User: The target is a DUF1330 domain-containing protein from Actinomycetota.

Target sequence: MGIKPTKEQITAFLAAPTSGPIHMVNLLKYKAKTSSDKSGEASYNKYGENVLKMVTERGGKIVWHGKPMGVLIGDNEADKWDYIVIIEYPSRDAFIEMTSAPKYDEIHGDREDGLERTALIPTRPFTVQA

Starting binder: SEEKDVRLITYAYQLIKRMEKKGAPQGLIDALKRALNFLAGANPGQVPAAFADLKPVLKHIRARISDPVAIRFIDRSLKILN

This is the structural model for those sequences.
């Protein structure tokens, strides 16, 4: 439900055994308007431009993104998302370093201002057999 | 607040990784790991004790390392603890 990790969530993430690339699954629901009466989506997109530079600098990339077409199965409120993006980082350490960097402190406010709700789910990518 | 705990845990993790990369003395690394584990496991009533435990460990490490990246994580952590 929150926009930021809890102590339990960050501790579990840091303790999980992992090596190699991770895929961070972002499920995003925008505010209609920010606290400054501006578009929530526009605020998130401003953050997105800045954070993508930080991601790319660390060897990360967007590996998938899409706009949901609605909820086919699930809860029409809880499972309703506006945007889904999956970002690859070359390692968990790269993700943690990015979110701990001084530049991130400068830009993350636009993320919080723009989002009504989010889930951020760390995953270990598998090879997909077509 | 829980945000302070999360930031301190994240900075301590990064500091440990940096110290390991730079070959800092294992005794310093182990002391920091112990303080991190206490903070990570602390319930709200234990948080002040976990902060009080972490602060002198960070000061001790700071006096014994020269890596500016590690020192920056220490200084950011000490700012939160004060």
């Amino acid at each position: 439900m929150g926009i930021k990790p809890t102590k339990e969530q960050i501790t579990a993430f840091l303790a999980a055994p992992t090596s190699g690339p991770i895929h961070m699954v972002n499920l995003l629901k925008y505010k209609a308007k920010t606290s400054s009466d501006k578009s929530g989506e526009a605020s998130y997109n401003k953050y997105g431009e800045n954070v993508l530079k930080m991601v790319t600098e660390r060897g990360g990339k967007i590996v998938w993104h899409g706009k949901p077409m609605g909820v086919l199965i699930g809860d029409n409120e809880a499972d309703k998302w506006d945007y889904i993006v999956i970002i690859e980082y070359p390692s968990r350490d790269a993700f943690i370093e990015m979110t701990s960097a001084p530049k991130y402190d400068e830009i993350h406010g636009d993320r919080e201002d723009g989002l009504e709700r989010t889930a951020l789910i760390p995953t270990r990518p598998f090879t997909v057999q077509a | 607040s829980e945000e302070k705990d999360v930031r301190l845990i994240t900075y301590a993790y990064q500091l440990i990784k940096r110290m390991e990369k730079k070959g800092a003395p294992q005794g310093l690394i182990d002391a920091l790991k112990r303080a991190l584990n206490f903070l990570a496991g602390a319930n709200p009533g234990q948080v002040p004790a976990a902060f009080a435990d972490l602060k002198p460990v960070l000061k001790h490490i700071r006096a014994r390392i020269s890596d500016p990246v590690a020192i920056r994580f220490i200084d950011r952590s000490l700012k939160i603890l004060n």

Every verdict on binding is a prediction drawn from a modelled structure, and neither is measured.

The first mutant has alanine in place of the binder's Gln14, tyrosine in place of Leu36 and arginine in place of Pro56. How does it fare?

Advisor: Gln14 lies against target Ile96 and Glu97, while Leu36 and Pro56 make no lasting contact. The mutant is a far better predicted binder and becomes the current lead. Tyr36 reaches target Leu14, Ala14 only grazes Ile96 and Ser100, and Arg56 stays off the interface. Binder Thr10 also settles against Ile96. Covering more hydrophobic surface probably helps, though no single substitution can take the credit.

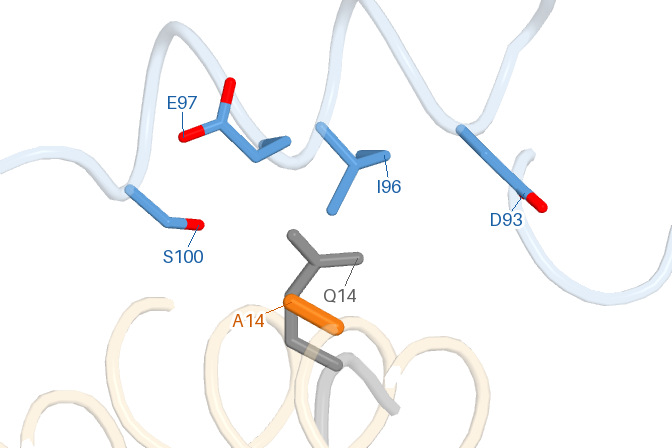
Alanine (orange) in place of Gln14 (gray), with target Asp93, Ile96, Glu97 and Ser100 in blue. In every panel, a dashed line is a polar contact in that particular model; the text counts only contacts that most of the models share.

User: What about methionine in place of Tyr13, in the binder's first helix?

Advisor: Tyr13 rests on target Leu14 and Ile96 and hydrogen-bonds to Arg92 and Asp93. Predicted binding is reduced. Methionine keeps only the Leu14 contact, suggesting that the site uses both the ring and its hydroxyl.

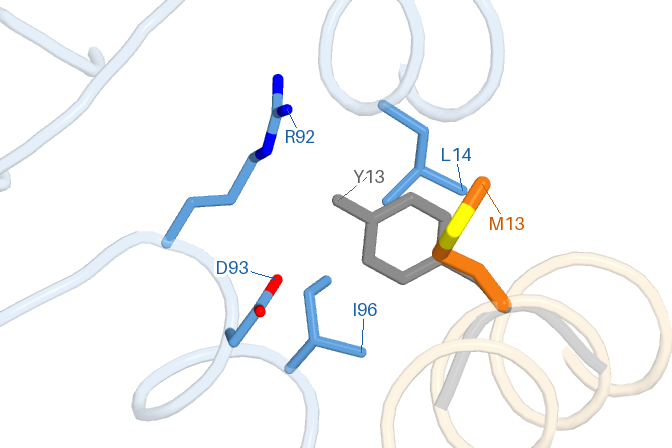
Methionine in place of Tyr13, with target Leu14, Arg92, Asp93 and Ile96.

User: And isoleucine in place of Tyr13?

Advisor: Replacing the same ring and hydrogen bonds this way brings a large predicted loss. Isoleucine also touches only target Leu14, and binder Tyr36 loses its own contact there. A short, branched side chain may fill the vacated space even less well than flexible methionine.

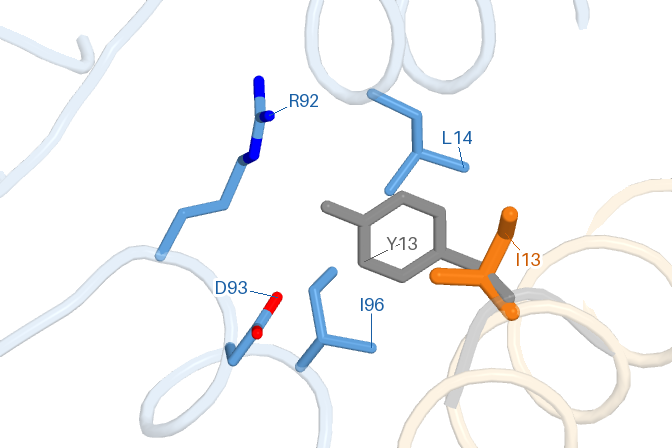
Isoleucine in place of Tyr13, with target Leu14, Arg92, Asp93 and Ile96.

User: What does phenylalanine in place of Val6 do?

Advisor: Val6, early in the first helix, sits against target Pro5, Lys7 and Ile10. This mutant ranks lower. The ring meets Lys4 and Pro5 instead, and target Lys7 loses its salt bridge with binder Asp5 and its contact with Ile9. Phenylalanine seems too bulky for the spot valine occupies.

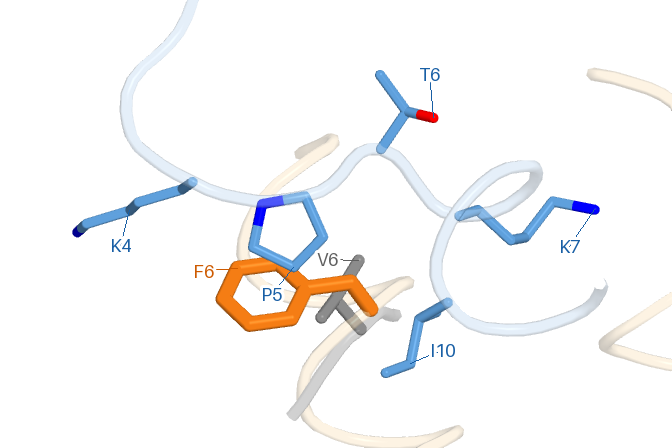
Phenylalanine in place of Val6, with target Lys4, Pro5, Thr6, Lys7 and Ile10.

User: Suppose the binder has threonine in place of Ala14, serine in place of Val47 and methionine in place of Arg76?

Advisor: Ala14 grazes target Ile96 and Ser100, and Val47 brushes Lys7. Arg76, in the fourth helix, hydrogen-bonds to the target's Ser100 backbone, lies on Pro102 and pairs with Asp105. The combination is predicted to be tolerated, and the current lead stays. Thr14 contacts Glu97 and hydrogen-bonds to Ser100, Ser47 remains marginal, and Met76 keeps only Pro102. Gains and losses may cancel.

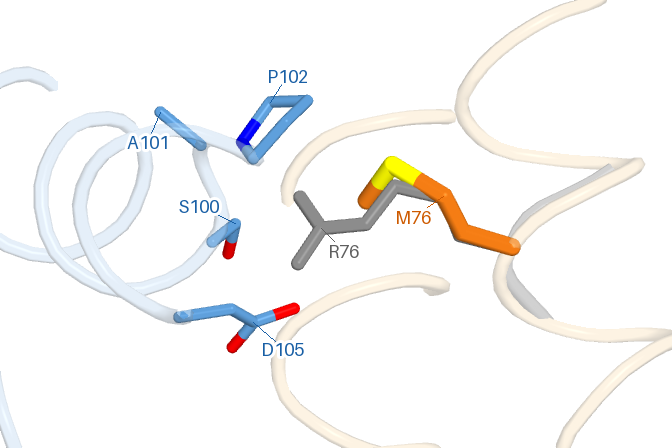
Methionine in place of Arg76, with target Ser100, Ala101, Pro102 and Asp105.

User: How about isoleucine in place of Thr10 and leucine in place of Tyr11, again with methionine in place of Arg76?

Advisor: Thr10 touches target Ile96, Tyr11 touches Ser100, and Arg76 engages Ser100, Pro102 and Asp105. Predicted binding is about unchanged. The new isoleucine meets the target's own Ile10, Leu11 stays on Ser100, and Met76 again holds only Pro102. Hydrophobic contact might offset the missing polar bonds, but the effects cannot be separated.

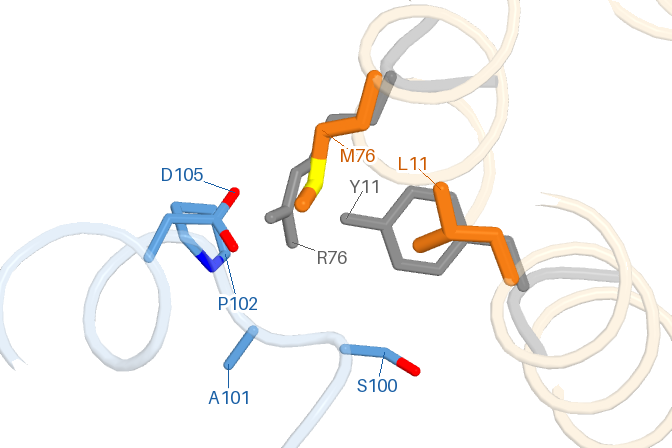
Methionine in place of Arg76 and leucine in place of Tyr11, with target Ser100, Ala101, Pro102 and Asp105.

User: And leucine in place of Tyr11 alone?

Advisor: Tyr11 leans on target Ser100 from the first helix. The mutant ranks about level with the current lead and is not kept. Leucine hardly reaches Ser100, so tyrosine itself appears dispensable here.

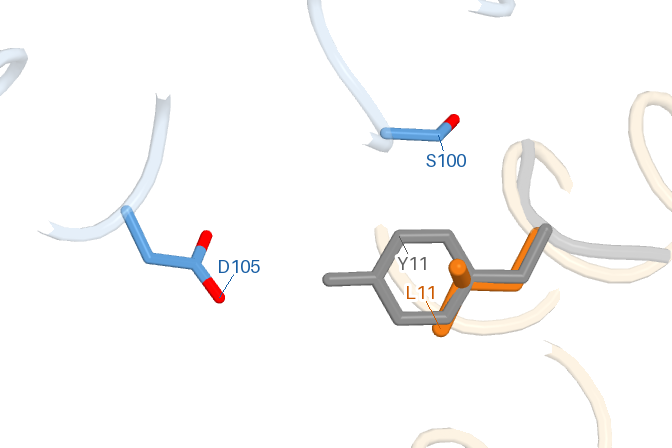
Leucine in place of Tyr11, with target Ser100 and Asp105.

User: What happens with tyrosine in place of Lys17?

Advisor: Lys17, further along that helix, lies against target Asp93. The substitution is predicted to be damaging. Tyrosine touches Asp93 too, so the contacts do not explain it, although losing a positive charge beside an acidic residue is a plausible cost.

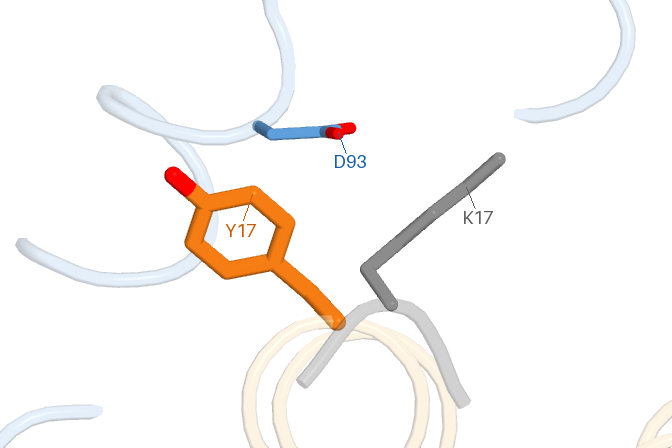
Tyrosine in place of Lys17, with target Asp93.

User: What about tyrosine in place of Ala40, in the second helix?

Advisor: Ala40 only skims target Lys7 and Thr11. The mutant is a far poorer predicted binder. Tyrosine presses on Thr11, but binder Asp5 loses its hold on Lys7, and Tyr36 comes off target Leu14. The large ring probably pushes neighbouring contacts apart.

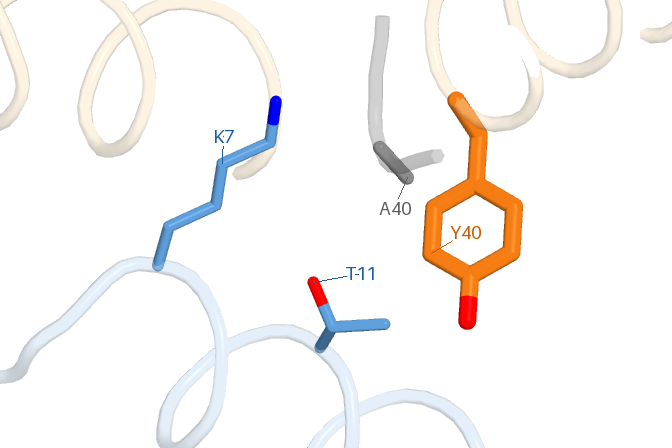
Tyrosine in place of Ala40, with target Lys7 and Thr11.

User: How does methionine in place of Ile9 compare?

Advisor: Ile9, in the first helix, rests against target Lys7. There is no clear predicted gain or loss, so isoleucine stays. Methionine reaches target Ile10 and Thr11 as well as Lys7, but the cost of ordering a flexible chain may absorb any benefit.

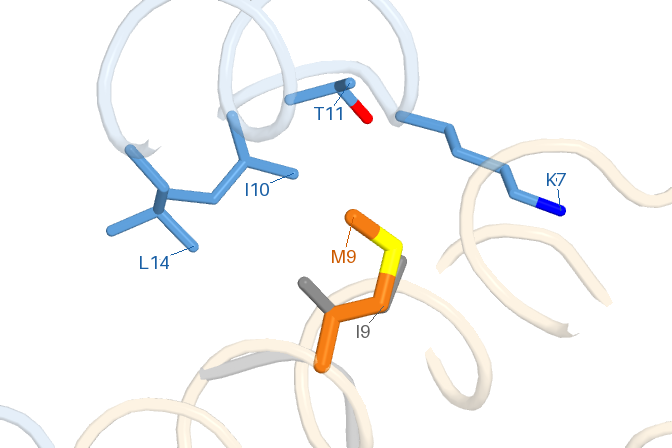
Methionine in place of Ile9, with target Lys7, Ile10, Thr11 and Leu14.

User: And tyrosine in place of Thr10?

Advisor: Thr10 sits on target Ile96. This one ranks lower, even though tyrosine contacts target Ile10, Ile96 and Thr99 and hydrogen-bonds to Thr99. Binder Arg76 meanwhile leaves target Pro102, hinting that making room for the ring disturbs the fit nearby.

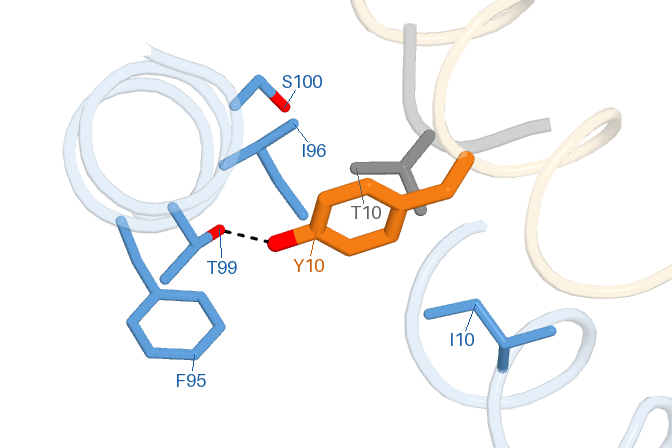
Tyrosine in place of Thr10, with target Ile10, Phe95, Ile96, Thr99 and Ser100.

User: What about serine in place of Thr10?

Advisor: This trims a methyl group from the residue touching target Ile96. It is predicted to be tolerated, without displacing the current lead. Serine only brushes target Ile10, Ile96 and Ser100, so avoiding excess bulk may matter more here than close packing.

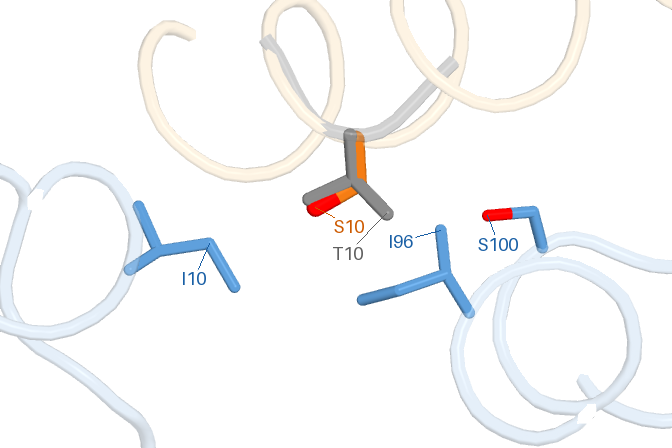
Serine in place of Thr10, with target Ile10, Ile96 and Ser100.

User: What does phenylalanine in place of Tyr11 do?

Advisor: Tyr11 lies against target Ser100. Predicted binding is improved, and this mutant becomes the current lead. Phenylalanine touches the same residue, so the contacts offer no explanation. Since leucine gives no gain, the benefit may come from keeping the ring while shedding a hydroxyl that is costly to bury.

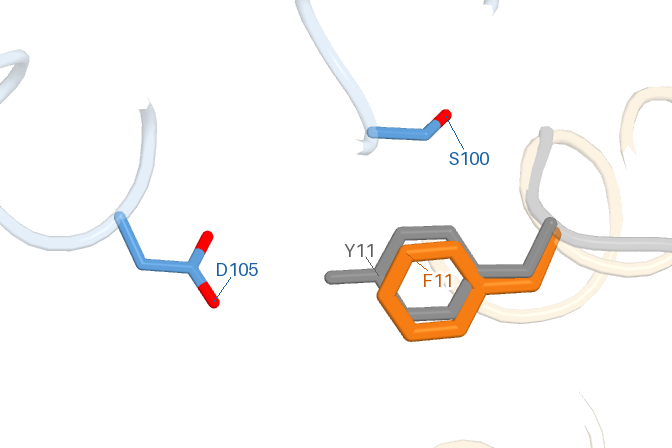
Phenylalanine in place of Tyr11, with target Ser100 and Asp105.

User: How does methionine in place of Arg76 fare on its own?

Advisor: Arg76 bonds to the target's Ser100 backbone, covers Pro102 and forms a salt bridge with Asp105. The result is a predicted loss. Methionine retains only Pro102, so the polar bonds likely contribute. In the earlier combinations, the accompanying substitutions or the different residue at position 11 may mask that cost.

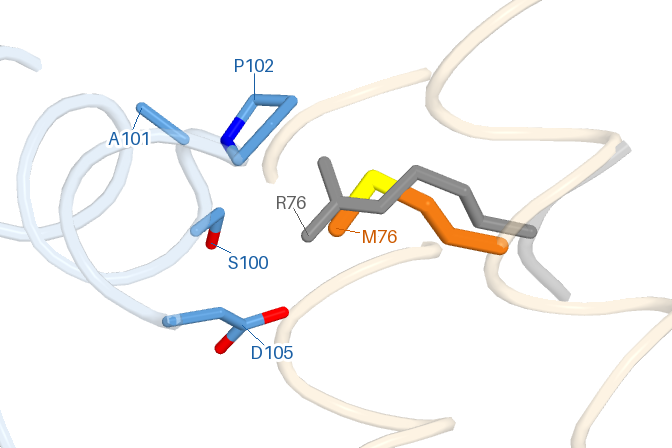
Methionine in place of Arg76, with target Ser100, Ala101, Pro102 and Asp105.

User: What about glutamate in place of Asp5?

Advisor: Asp5, in the first helix, touches target Lys7 and forms a salt bridge with it. The substitution is predicted to be advantageous and joins the current lead. Glutamate makes the same contacts, leaving the reason uncertain, but its extra length may let the charges meet with less strain.

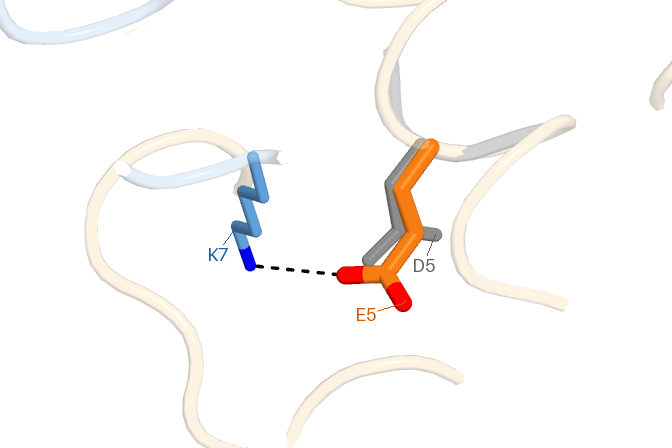
Glutamate in place of Asp5, with target Lys7.

User: And glutamate in place of Lys59?

Advisor: Lys59, in the third helix, has no persistent contact with the target. Predicted binding is essentially unchanged, and lysine stays. Glutamate makes no lasting contact either, which is probably why reversing the charge matters little.

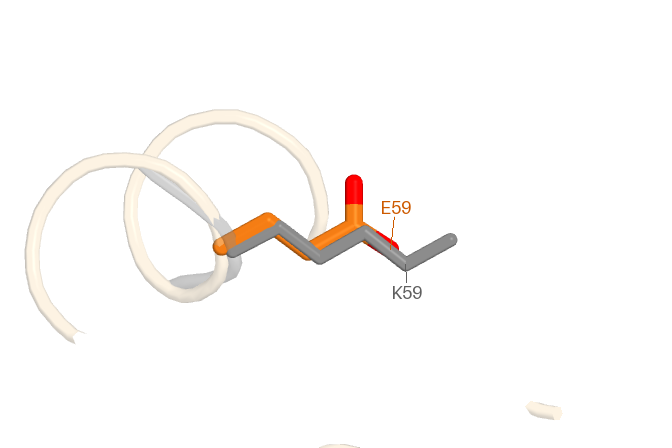
Glutamate in place of Lys59, with no target residue near enough to draw.

User: What does tyrosine in place of Ala40 do now that the binder carries Phe11 and Glu5?

Advisor: Ala40 still just grazes target Lys7 and Thr11. The mutant ranks lower, though less dramatically than before. Tyrosine lies on Thr11 and hydrogen-bonds to its backbone, and binder Lys17 gains a salt bridge with target Asp93. Those additions do not account for a loss, but crowding remains plausible.

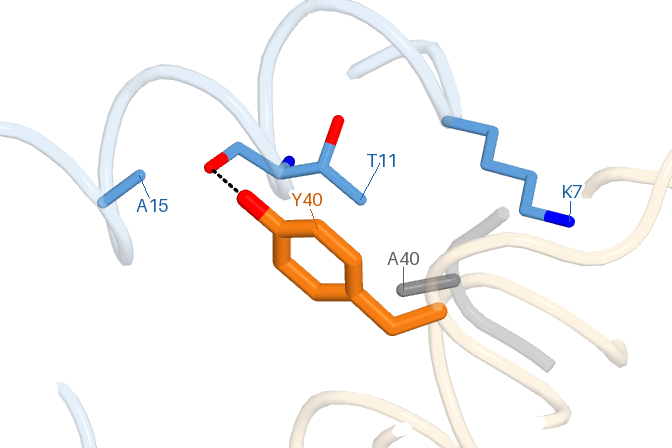
Tyrosine in place of Ala40, with target Lys7, Thr11 and Ala15.

User: Suppose it has methionine in place of Tyr36, glutamate in place of Ala40 and tryptophan in place of Arg72?

Advisor: Tyr36 covers target Leu14, Ala40 skims Lys7 and Thr11, and Arg72, in the fourth helix, brushes Pro102. This is a poorer predicted binder. Glu40 meets Thr11 and Trp72 spreads over Ser100, Ala101 and Pro102, but Met36 leaves the interface. Binder Arg7 loses its salt bridge with target Asp105, and Arg76 lets go of Ser100 and Pro102. Tryptophan may displace those arginines, though the blame cannot be assigned to one substitution.

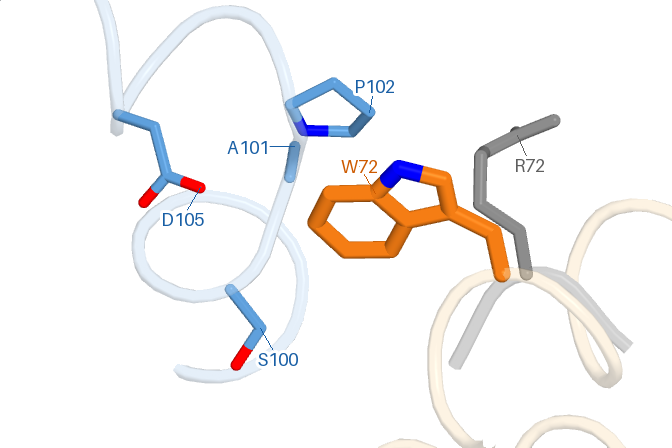
Tryptophan in place of Arg72, with target Ser100, Ala101, Pro102 and Asp105.

User: How about threonine in place of Ala14, isoleucine in place of Leu39 and methionine in place of Arg72?

Advisor: Ala14 lightly touches target Ile96 and Ser100, the backbone of Leu39 hydrogen-bonds to Lys7, and Arg72 grazes Pro102. The mutant ranks about the same and is not carried forward. Thr14 again contacts Glu97 and bonds to Ser100, Ile39 preserves the backbone bond, and Met72 rests on Pro102. Binder Thr10 shifts from target Ile96 to Ile10, so contacts may be traded with little net benefit.

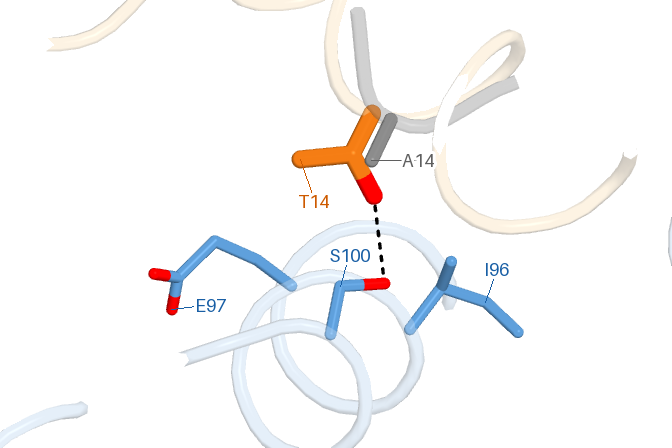
Threonine in place of Ala14, with target Ile96, Glu97 and Ser100.

User: Which design ranks highest overall?

Advisor: It is the current lead, carrying Glu5, Phe11, Ala14, Tyr36 and Arg56. It is a far better predicted binder than the start, and its interface is modelled with confidence.

Final binder: SEEKEVRLITFAYALIKRMEKKGAPQGLIDALKRAYNFLAGANPGQVPAAFADLKRVLKHIRARISDPVAIRFIDRSLKILN

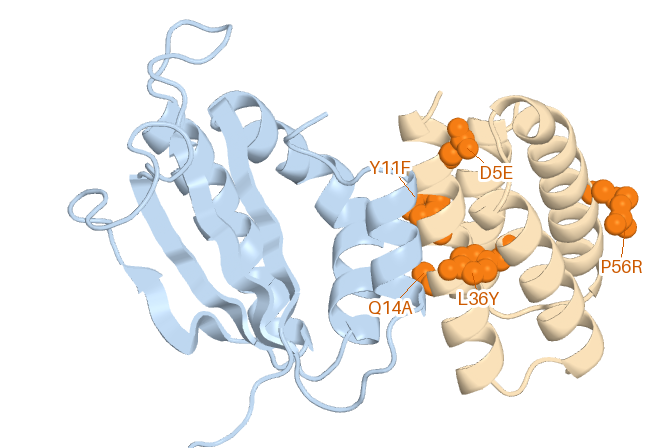
The whole final complex, with the target pale blue, the binder pale orange and the side chains that differ from the start as orange spheres.

User: What does this target want from a binder?

Advisor: The predictions favor a first helix that carries most of the interface. Its Tyr13 sets a ring against target Leu14 and Ile96 while hydrogen-bonding to Arg92 and Asp93. Phenylalanine suits position 11, over target Ser100, and lysine is preferred to tyrosine at 17, beside Asp93. From the second helix, Tyr36 adds cover on Leu14, though its contribution is never isolated.

Around target Lys7, they favor glutamate at binder position 5, compact valine at 6 and small alanine at 40, with backbone hydrogen bonds from Leu39 and Ala42. Target Asp105 pairs with binder Arg7 and Arg76, the latter also holding Ser100 and Pro102.

They disfavor aliphatic replacements for Tyr13, methionine alone at 76, and bulky aromatic rings at 6, 10 and 40, even where those rings add contacts.